The binder covers a patch of loops and short helical stretches on tRNA-uridine aminocarboxypropyltransferase from Marinomonas. It is a nanobody, with three variable loops (CDR1 to CDR3) on a supporting framework. All structures and binding effects here are predicted by computation, and none is measured.

Target: MSSRCYCENCHFLSVMCVCPWRPKLATPLQILVLQDPKERRHAKNTVSLLSLALPSVRCIVIENEQIMVHTLESLDRIRWRLVFPSDNALSIESLPASDKRQIEGLIFLDATWRKAKKWYFSYAILQSFQSVCFSFAPAGEYRIRKSPSTQALSTLEACAYAIEQVSNNDMQPLRRFMQQAQQWQWRQQPSEHQHNTHTVLTDSRDSNDGKTNRD

Starting binder: QWQLVESGGGLVQAGGSLRLSCTASGFTVSEVAMGWYRQTAGNEREWVAAITHTGRLTYADSVKGRFTISRDNAKNTVYLQMNSLKPEDTAVYYCAAAGLRRNRKTENGLYWGQGTPVTVSS

A model of the two together, with the target as the first chain:
């Protein structure tokens, strides 16, 4: 028994459906996204959009080390690369043709930079993969973010760039899908917080003296 | 030993042009990806342009149509031709190489030059 109105194809609420913008994309590369549980709940997380545009993408929520090890232990260390800027990472833009032919899969970490570093240095299995890094990422994707934030590319944007460098496929349609989908879905945000005027509820000056400093 | 030497920076009026050069020693520029970054005070380095070892060119949106990266294999040199310069192009410009054997840890696996300052006056 359910009263939910969900799209059968993209699985968003019907009012948030992104199917009109969904591209028909494919890649011979296997894409594995290792996701921090905290990122799964973020409204701006792009992995669901990535999976819609590239159905072969696998996303595994990493709740503990056992899941990390189980997910990765069967993967061929010669044919898989970790997208992470380790000290010995190879530049994805300079990979020899022989490396590009050898690569069958890419591993992405969908987590904050701090958390991704913690995973890499805490879990030897991640270190067992040859890392690749982005040496010349296009600044165009960053100009939309006006702040001097150190935020990395979104997971979708990182995947698009990596596929282009390894396979020469054009992934601009994936980036356009993300932009269109987010613009549509963020227009559907409830505006109740804006109708909660800033007058009373936003002021924590109810002087339970010092109590408001407990935070 | 690897070396990258930038030159061609300086003071120029808005609307003017400069050509930056980056000459490499110890490796061949056509065997790696080469690029330019720039940095303003208090900010992180910003990617500007790149040329891959196969010759593919890419540009940041803020410079596309105004800047041109090129490579002269005989001189082992990479250039950045900067036209229609704006005051917001004022920065220290760094040449960088990616994919060198025994890459050292640096931001994004890059080996950096010393930088050449560019000032665009209004």
């Amino acid at each position: 028994m359910s009263s939910r109105c969900y799209c059968e194809n993209c699985h968003f609420l019907s009012v948030m459906c992104v199917c009109p913008w969904r591209p028909k994309l494919a890649t011979p590369l296997q894409i594995l996204v290792l996701q921090d549980p905290k990122e799964r709940r973020h409204a701006k997380n792009t992995v669901s959009l990535l999976s819609l545009a590239l159905p072969s993408v696998r996303c595994i929520v990493i709740e503990n080390e056992q899941i990390m090890v189980h997910t990765l232990e069967s993967l061929d260390r010669i044919r898989w690369r970790l997208v992470f800027p380790s000290d010995n990472a190879l530049s994805i833009e300079s990979l020899p043709a022989s490396d590009k032919r050898q690569i069958e899969g890419l591993i992405f970490l969908d987590a904050t930079w701090r958390k991704a570093k913690k995973w890499y240095f805490s879990y030897a299995i991640l270190q067992s993969f040859q890392s690749v890094c982005f040496s010349f990422a296009p600044a165009g994707e960053y100009r939309i973010r006006k702040s001097p934030s150190t935020q990395a590319l979104s997971t979708l944007e990182a995947c698009a760039y990596a596929i282009e460098q390894v396979s020469n496929n054009d992934m601009q349609p994936l980036r356009r899908f993300m932009q269109q989908a987010q613009q549509w879905q963020w227009r559907q945000q409830p505006s109740e917080h804006q109708h909660n005027t800033h007058t009373v509820l936003t002021d924590s000056r109810d002087s339970n003296d010092g109590k408001t400093n407990r935070d | 030993q690897w070396q990258l030497v930038e030159s061609g920076g300086g003071l120029v009026q808005a609307g003017g042009s400069l050509r930056l050069s980056c000459t490499a020693s110890g490796f061949t520029v056509s065997e790696v990806a080469m690029g330019w970054y720039r940095q303003t005070a208090g900010n992180e380095r910003e990617w500007v342009a790149a040329i891959t070892h196969t010759g593919r060119l890419t540009y940041a949106d803020s410079v596309k149509g105004r800047f041109t990266i090129s490579r002269d294999n005989a001189k082992n040199t990479v250039y950045l031709q900067m036209n229609s310069l704006k005051p917001e192009d004022t920065a220290v410009y760094y040449c960088a190489a990616a994919g060198l054997r025994r890459n050292r840890k640096t931001e994004n696996g890059l080996y950096w030059g010393q930088g050449t300052p560019v000032t665009v006056s209004s």

Numbering runs sequentially along each chain, without an antibody scheme. Changes are always in the binder, and each mutant is compared with the baseline, the best design so far.

Q: Ala50 in CDR2 and Asn103 in CDR3 have no assignable contacts, since the starting binder cannot be placed reliably. Gain, loss or no change from A50W with N103F?

A: A predicted loss, so both are dropped. The mutant's placement is also uncertain, leaving no contacts to explain why.

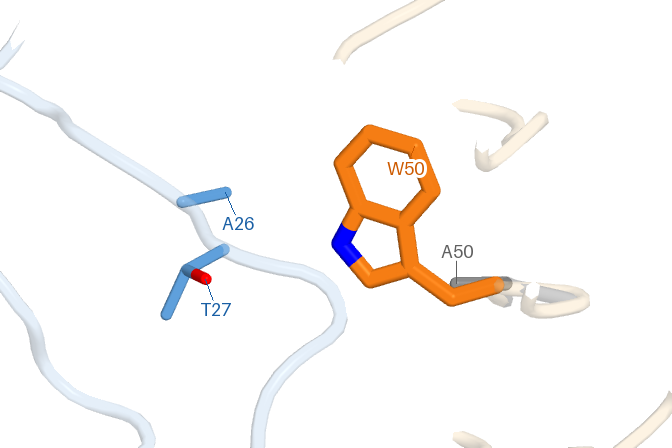
A50W near target Ala26 and Thr27, with the old binder overlaid on the new pose (old side chain gray, new orange, target residues blue). Each close-up shows one of several predicted models, with close polar atoms joined by dashes; a bond that most other predictions lack is treated as absent in the text.

Q: His53 in CDR2 and Gly109 in CDR3 likewise lack known partners. What's the binding outcome of H53I with G109I?

A: A predicted improvement, and the new baseline. Ile53 rests against target Ser94, and Ile109 against target Arg145. Added packing may help settle the binder, though neither change is tested alone.

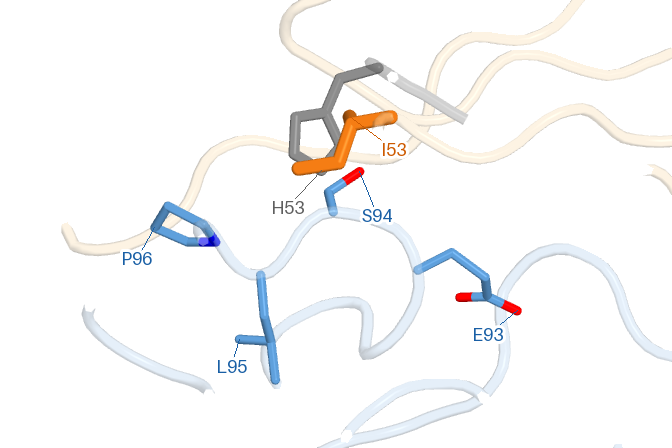
H53I beside target Glu93, Ser94, Leu95 and Pro96.

Q: Met34 in CDR1 grazes target Phe136, while Ile53 meets target Ser94. Is M34V with I53T a gain, a loss or neutral?

A: A computed gain, and both are kept. The binder shifts, with Val34 still only brushing Phe136. Thr53 retains the packing and hydrogen-bonds to the target backbone at Glu93, Ser94 and Leu95. A small polar residue plausibly suits this exposed backbone, although Val34 may contribute.

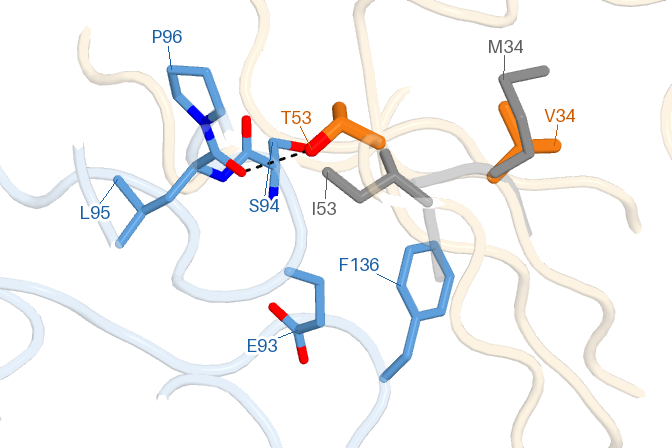
I53T and M34V with target Glu93 to Pro96 and Phe136.

Q: Gly35 in CDR1 lightly touches target Phe136, and Thr53 makes those backbone bonds. Is G35Y with T53S favourable or unfavourable?

A: Strongly unfavourable in the prediction, with no reliable pose, so the baseline stays. Tyrosine may crowd Phe136, but losing threonine's methyl group could also matter.

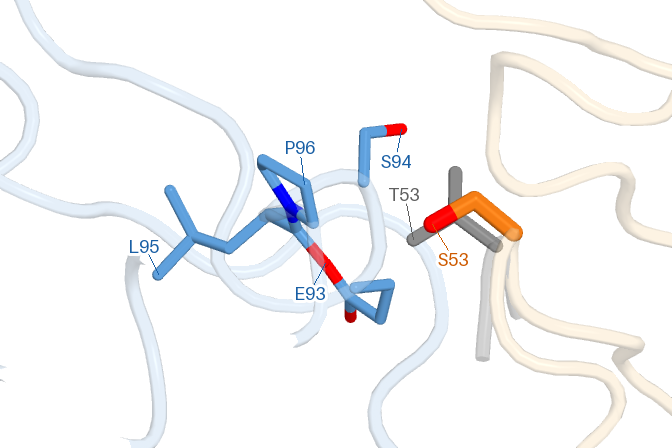
T53S overlaid on the earlier pose, beside target Glu93 to Pro96.

Q: Gly35 skims target Phe136, and Thr106 in CDR3 has no consistent partner. Does G35P with T106I improve on the baseline?

A: No, predicted binding is on a par, and neither is kept. Pro35 packs against Phe136, while Ile106 remains unengaged. As the binder shifts, its Thr58 and Gly99 gain hydrogen bonds and its Ala33 and Tyr37 lose contacts, perhaps an even trade.

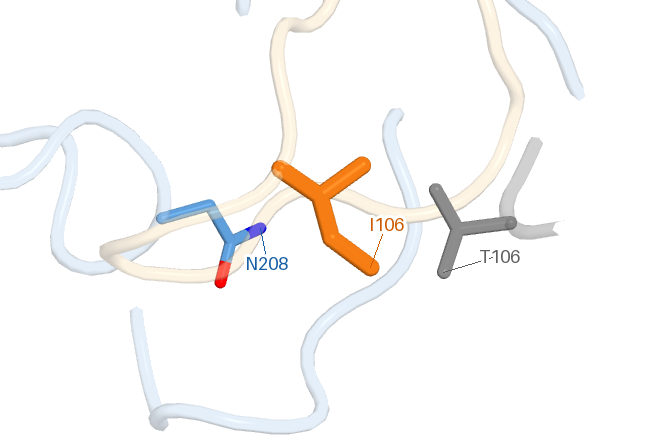
T106I near target Asn208, with the old binder overlaid on the new pose.

Q: Gly99 in CDR3 brushes target Ser91 and Ser94. What would you anticipate from G99P?

A: An improvement is predicted, and Pro99 joins the baseline. Its contacts remain just as faint and do not explain the gain. Proline restricts backbone motion, so it may hold the loop in a useful shape.

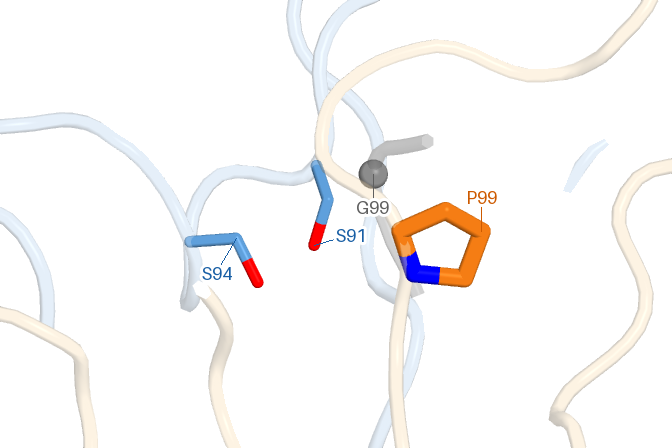
G99P beside target Ser91 and Ser94.

Q: Ala98 in CDR3 lies against target Phe136 and bonds through its backbone to target Ser94. Gain, loss or no change from A98H?

A: A large predicted loss, so alanine stays. His98 keeps both contacts and adds a hydrogen bond to target Ser135, but the binder shifts and its Leu110 leaves Phe136. The larger ring probably disrupts a close fit.

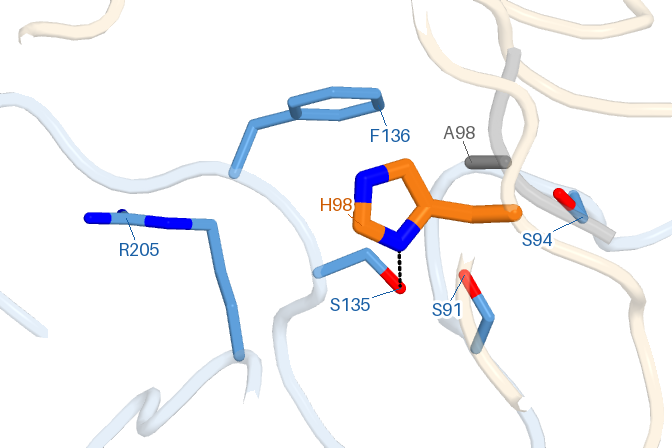
A98H with target Ser91, Ser94, Ser135 and Phe136.

Q: In CDR3, Arg102 skirts the target loop around Asp87, and Ile109 now has no stable contact. What's the outcome of R102P with I109G?

A: No meaningful shift in computed binding, and the baseline stands. Pro102 packs against target Ile144, which Gly109 just reaches. A neutral pair can mean two harmless changes or opposing effects.

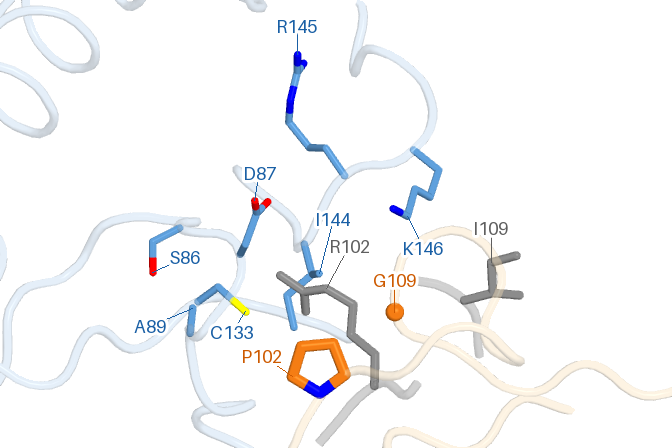
R102P and I109G near target Ser86, Asp87, Ile144 and Arg145.

Q: Thr52 in CDR2 meets target Glu93, and Leu110 in CDR3 covers target Ser135 and Phe136. Is T52R with L110T a gain, a loss or neutral?

A: A large modelled loss, and both are discarded. Arg52 hydrogen-bonds to target Glu164, Gln165 and Asn168 but approaches the positive Lys100. Thr110 bonds to the Ser135 backbone and still touches Phe136. The binder moves, and its Trp47 and Thr54 lose packing contacts. Charge repulsion, reduced hydrophobic surface or both may outweigh the new bonds.

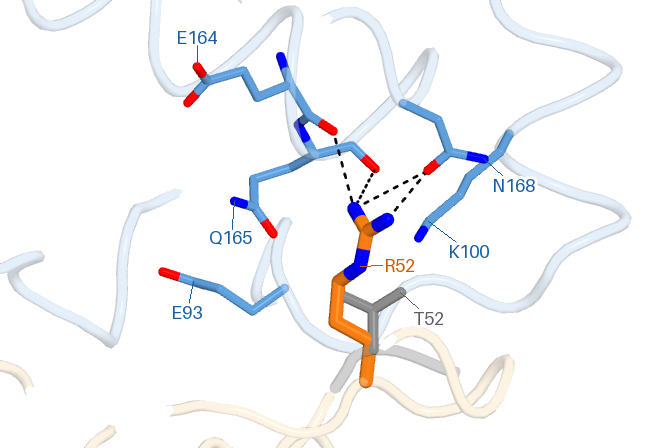
T52R among target Glu93, Lys100, Glu164, Gln165 and Asn168.

Q: Thr53 sits against target Ser94 and bonds to the backbone of Leu95. Is T53N favourable or unfavourable?

A: Neither; it looks neutral in the model, so threonine remains. Asn53 bonds to the backbone of both residues, while a shift adds packing at binder Val32 and removes some at Trp47 and Thr52. Either small polar side chain seems to serve.

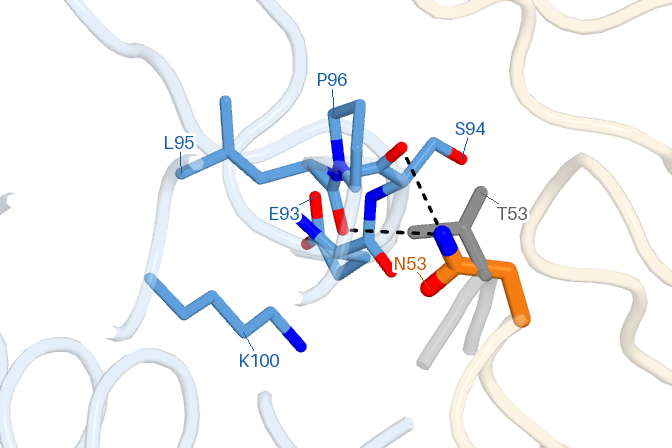
T53N beside target Glu93 to Pro96 and Lys100.

Q: Leu100 in CDR3 nestles among target Leu90, Ser94, Leu95 and Pro96, sharing a backbone bond with Ser91. Leu110 covers target Ser135 and Phe136. Does L100D with L110H improve binding?

A: No, predicted binding declines sharply, and both leucines stay. Asp100 loses the backbone bond and most packing. His110 keeps its neighbours and bonds to Ser135, and binder Arg101 and Arg102 gain contacts in the shifted pose. A charge in a largely nonpolar patch is the likely problem, though His110 may share responsibility.

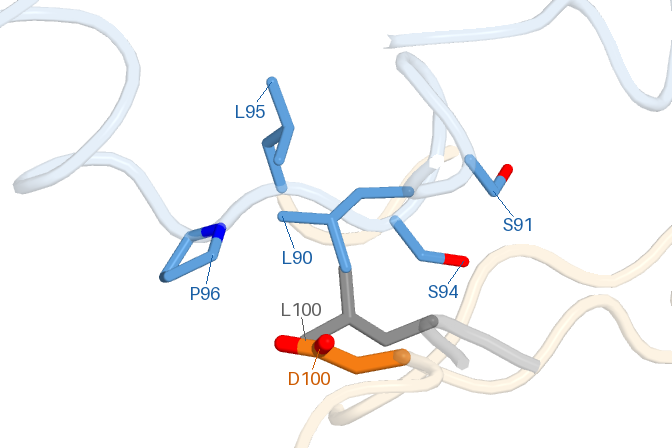
L100D among target Leu90, Ser91, Ser94, Leu95 and Pro96.

Q: Arg56 in CDR2 leans on target Glu164 and bonds to its backbone. What would you expect from R56D?

A: Essentially no change in predicted binding, so it is not adopted. Asp56 only grazes target Lys100 and Asn168, while binder Arg102 gains a bond to the backbone of target Pro85. The original contact appears dispensable or compensated.

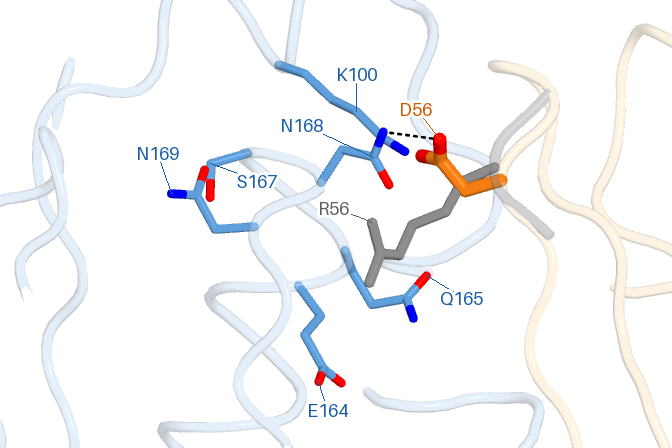
R56D near target Lys100, Glu164 and Asn168.

Q: Arg101 in CDR3 rests on target Leu90, while Ile109 lacks a steady partner. Gain, loss or no change from R101D with I109V?

A: A large computed loss, and neither is retained. No dependable pose emerges to explain it. Aspartate might sacrifice packing or repel nearby target Asp87, but its effect is not isolated.

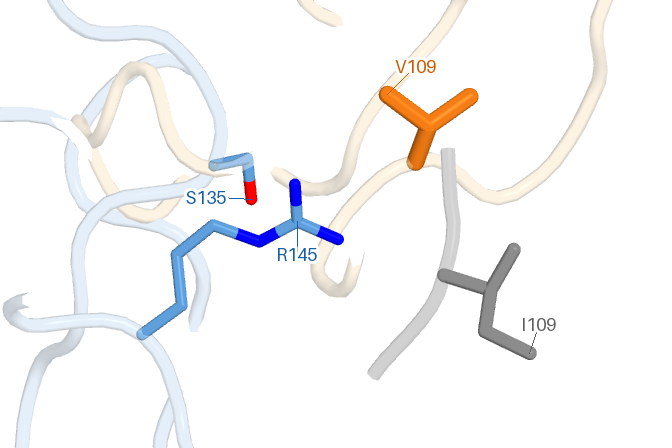
I109V overlaid on the earlier pose, near target Ser135 and Arg145.

Q: Ala97 in CDR3 makes slight contact with target Phe136. What's the binding outcome of A97I?

A: A steep predicted reduction, leaving the baseline intact. The mutant cannot be placed reliably, perhaps because a bulky branched residue distorts the base of the loop.

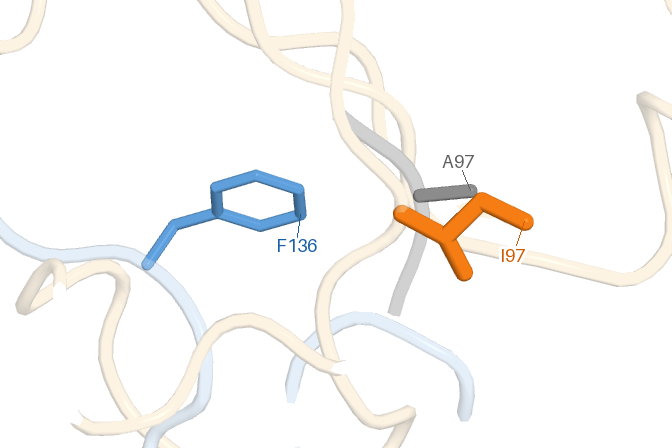
A97I overlaid on the earlier pose, beside target Phe136.

Q: Ile109 still makes no lasting target contact. Is I109G alone a gain, a loss or neutral?

A: A predicted gain, and it is kept. Gly109 brushes target Ile144. Binder Tyr37 gains a hydrogen bond to target Arg143, and binder Arg102 packs against target Asp87 and bonds to its backbone. Glycine may let the loop settle closer. By comparison, R102P appears to cancel this benefit in the earlier pair.

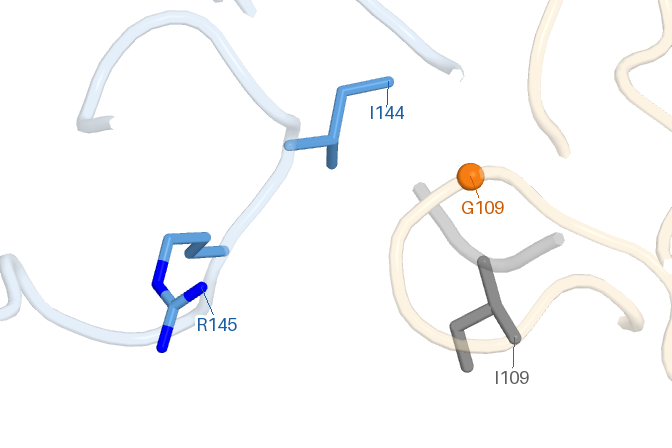
I109G beside target Ile144 and Arg145.

The best design carries M34V, H53T and G99P, with position 109 back at glycine. It ranks far above the start and has a confidently predicted interface.

Final binder: QWQLVESGGGLVQAGGSLRLSCTASGFTVSEVAVGWYRQTAGNEREWVAAITTTGRLTYADSVKGRFTISRDNAKNTVYLQMNSLKPEDTAVYYCAAAPLRRNRKTENGLYWGQGTPVTVSS

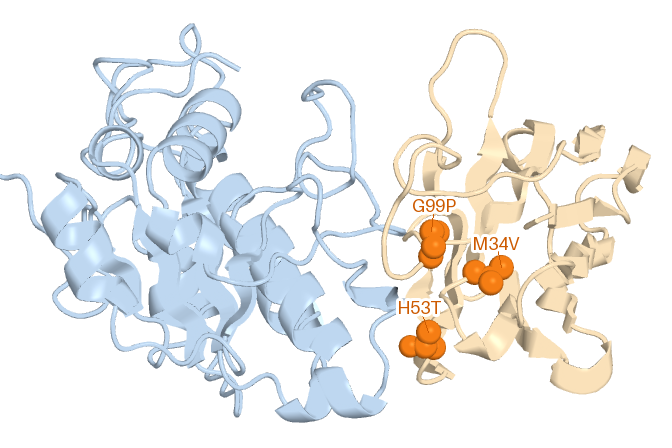
The whole final complex, with the target pale blue, the binder pale orange and side chains differing from the start as orange spheres.

The predictions favour a binder that grips two patches. Target Phe136 is surrounded by small alanines at binder positions 33, 50, 96 and 98, aromatic Tyr37 and Trp47, and nonpolar Leu110. The target stretch from Leu90 to Pro96 takes a hydrophobic leucine at binder position 100 and a small polar residue at 53, supported by backbone hydrogen bonds. In CDR3, the predictions favour Pro99, Gly109 and retaining Arg101 and Arg102.

They disfavour added bulk at binder positions 97 and 98. Paired changes also caution, less conclusively, against tyrosine at 35, acidic residues at 100 or 101, polar replacements at 110, and a positive charge at 52 near target Lys100. Extra hydrogen bonds are not expected to rescue a change that disturbs the close packing.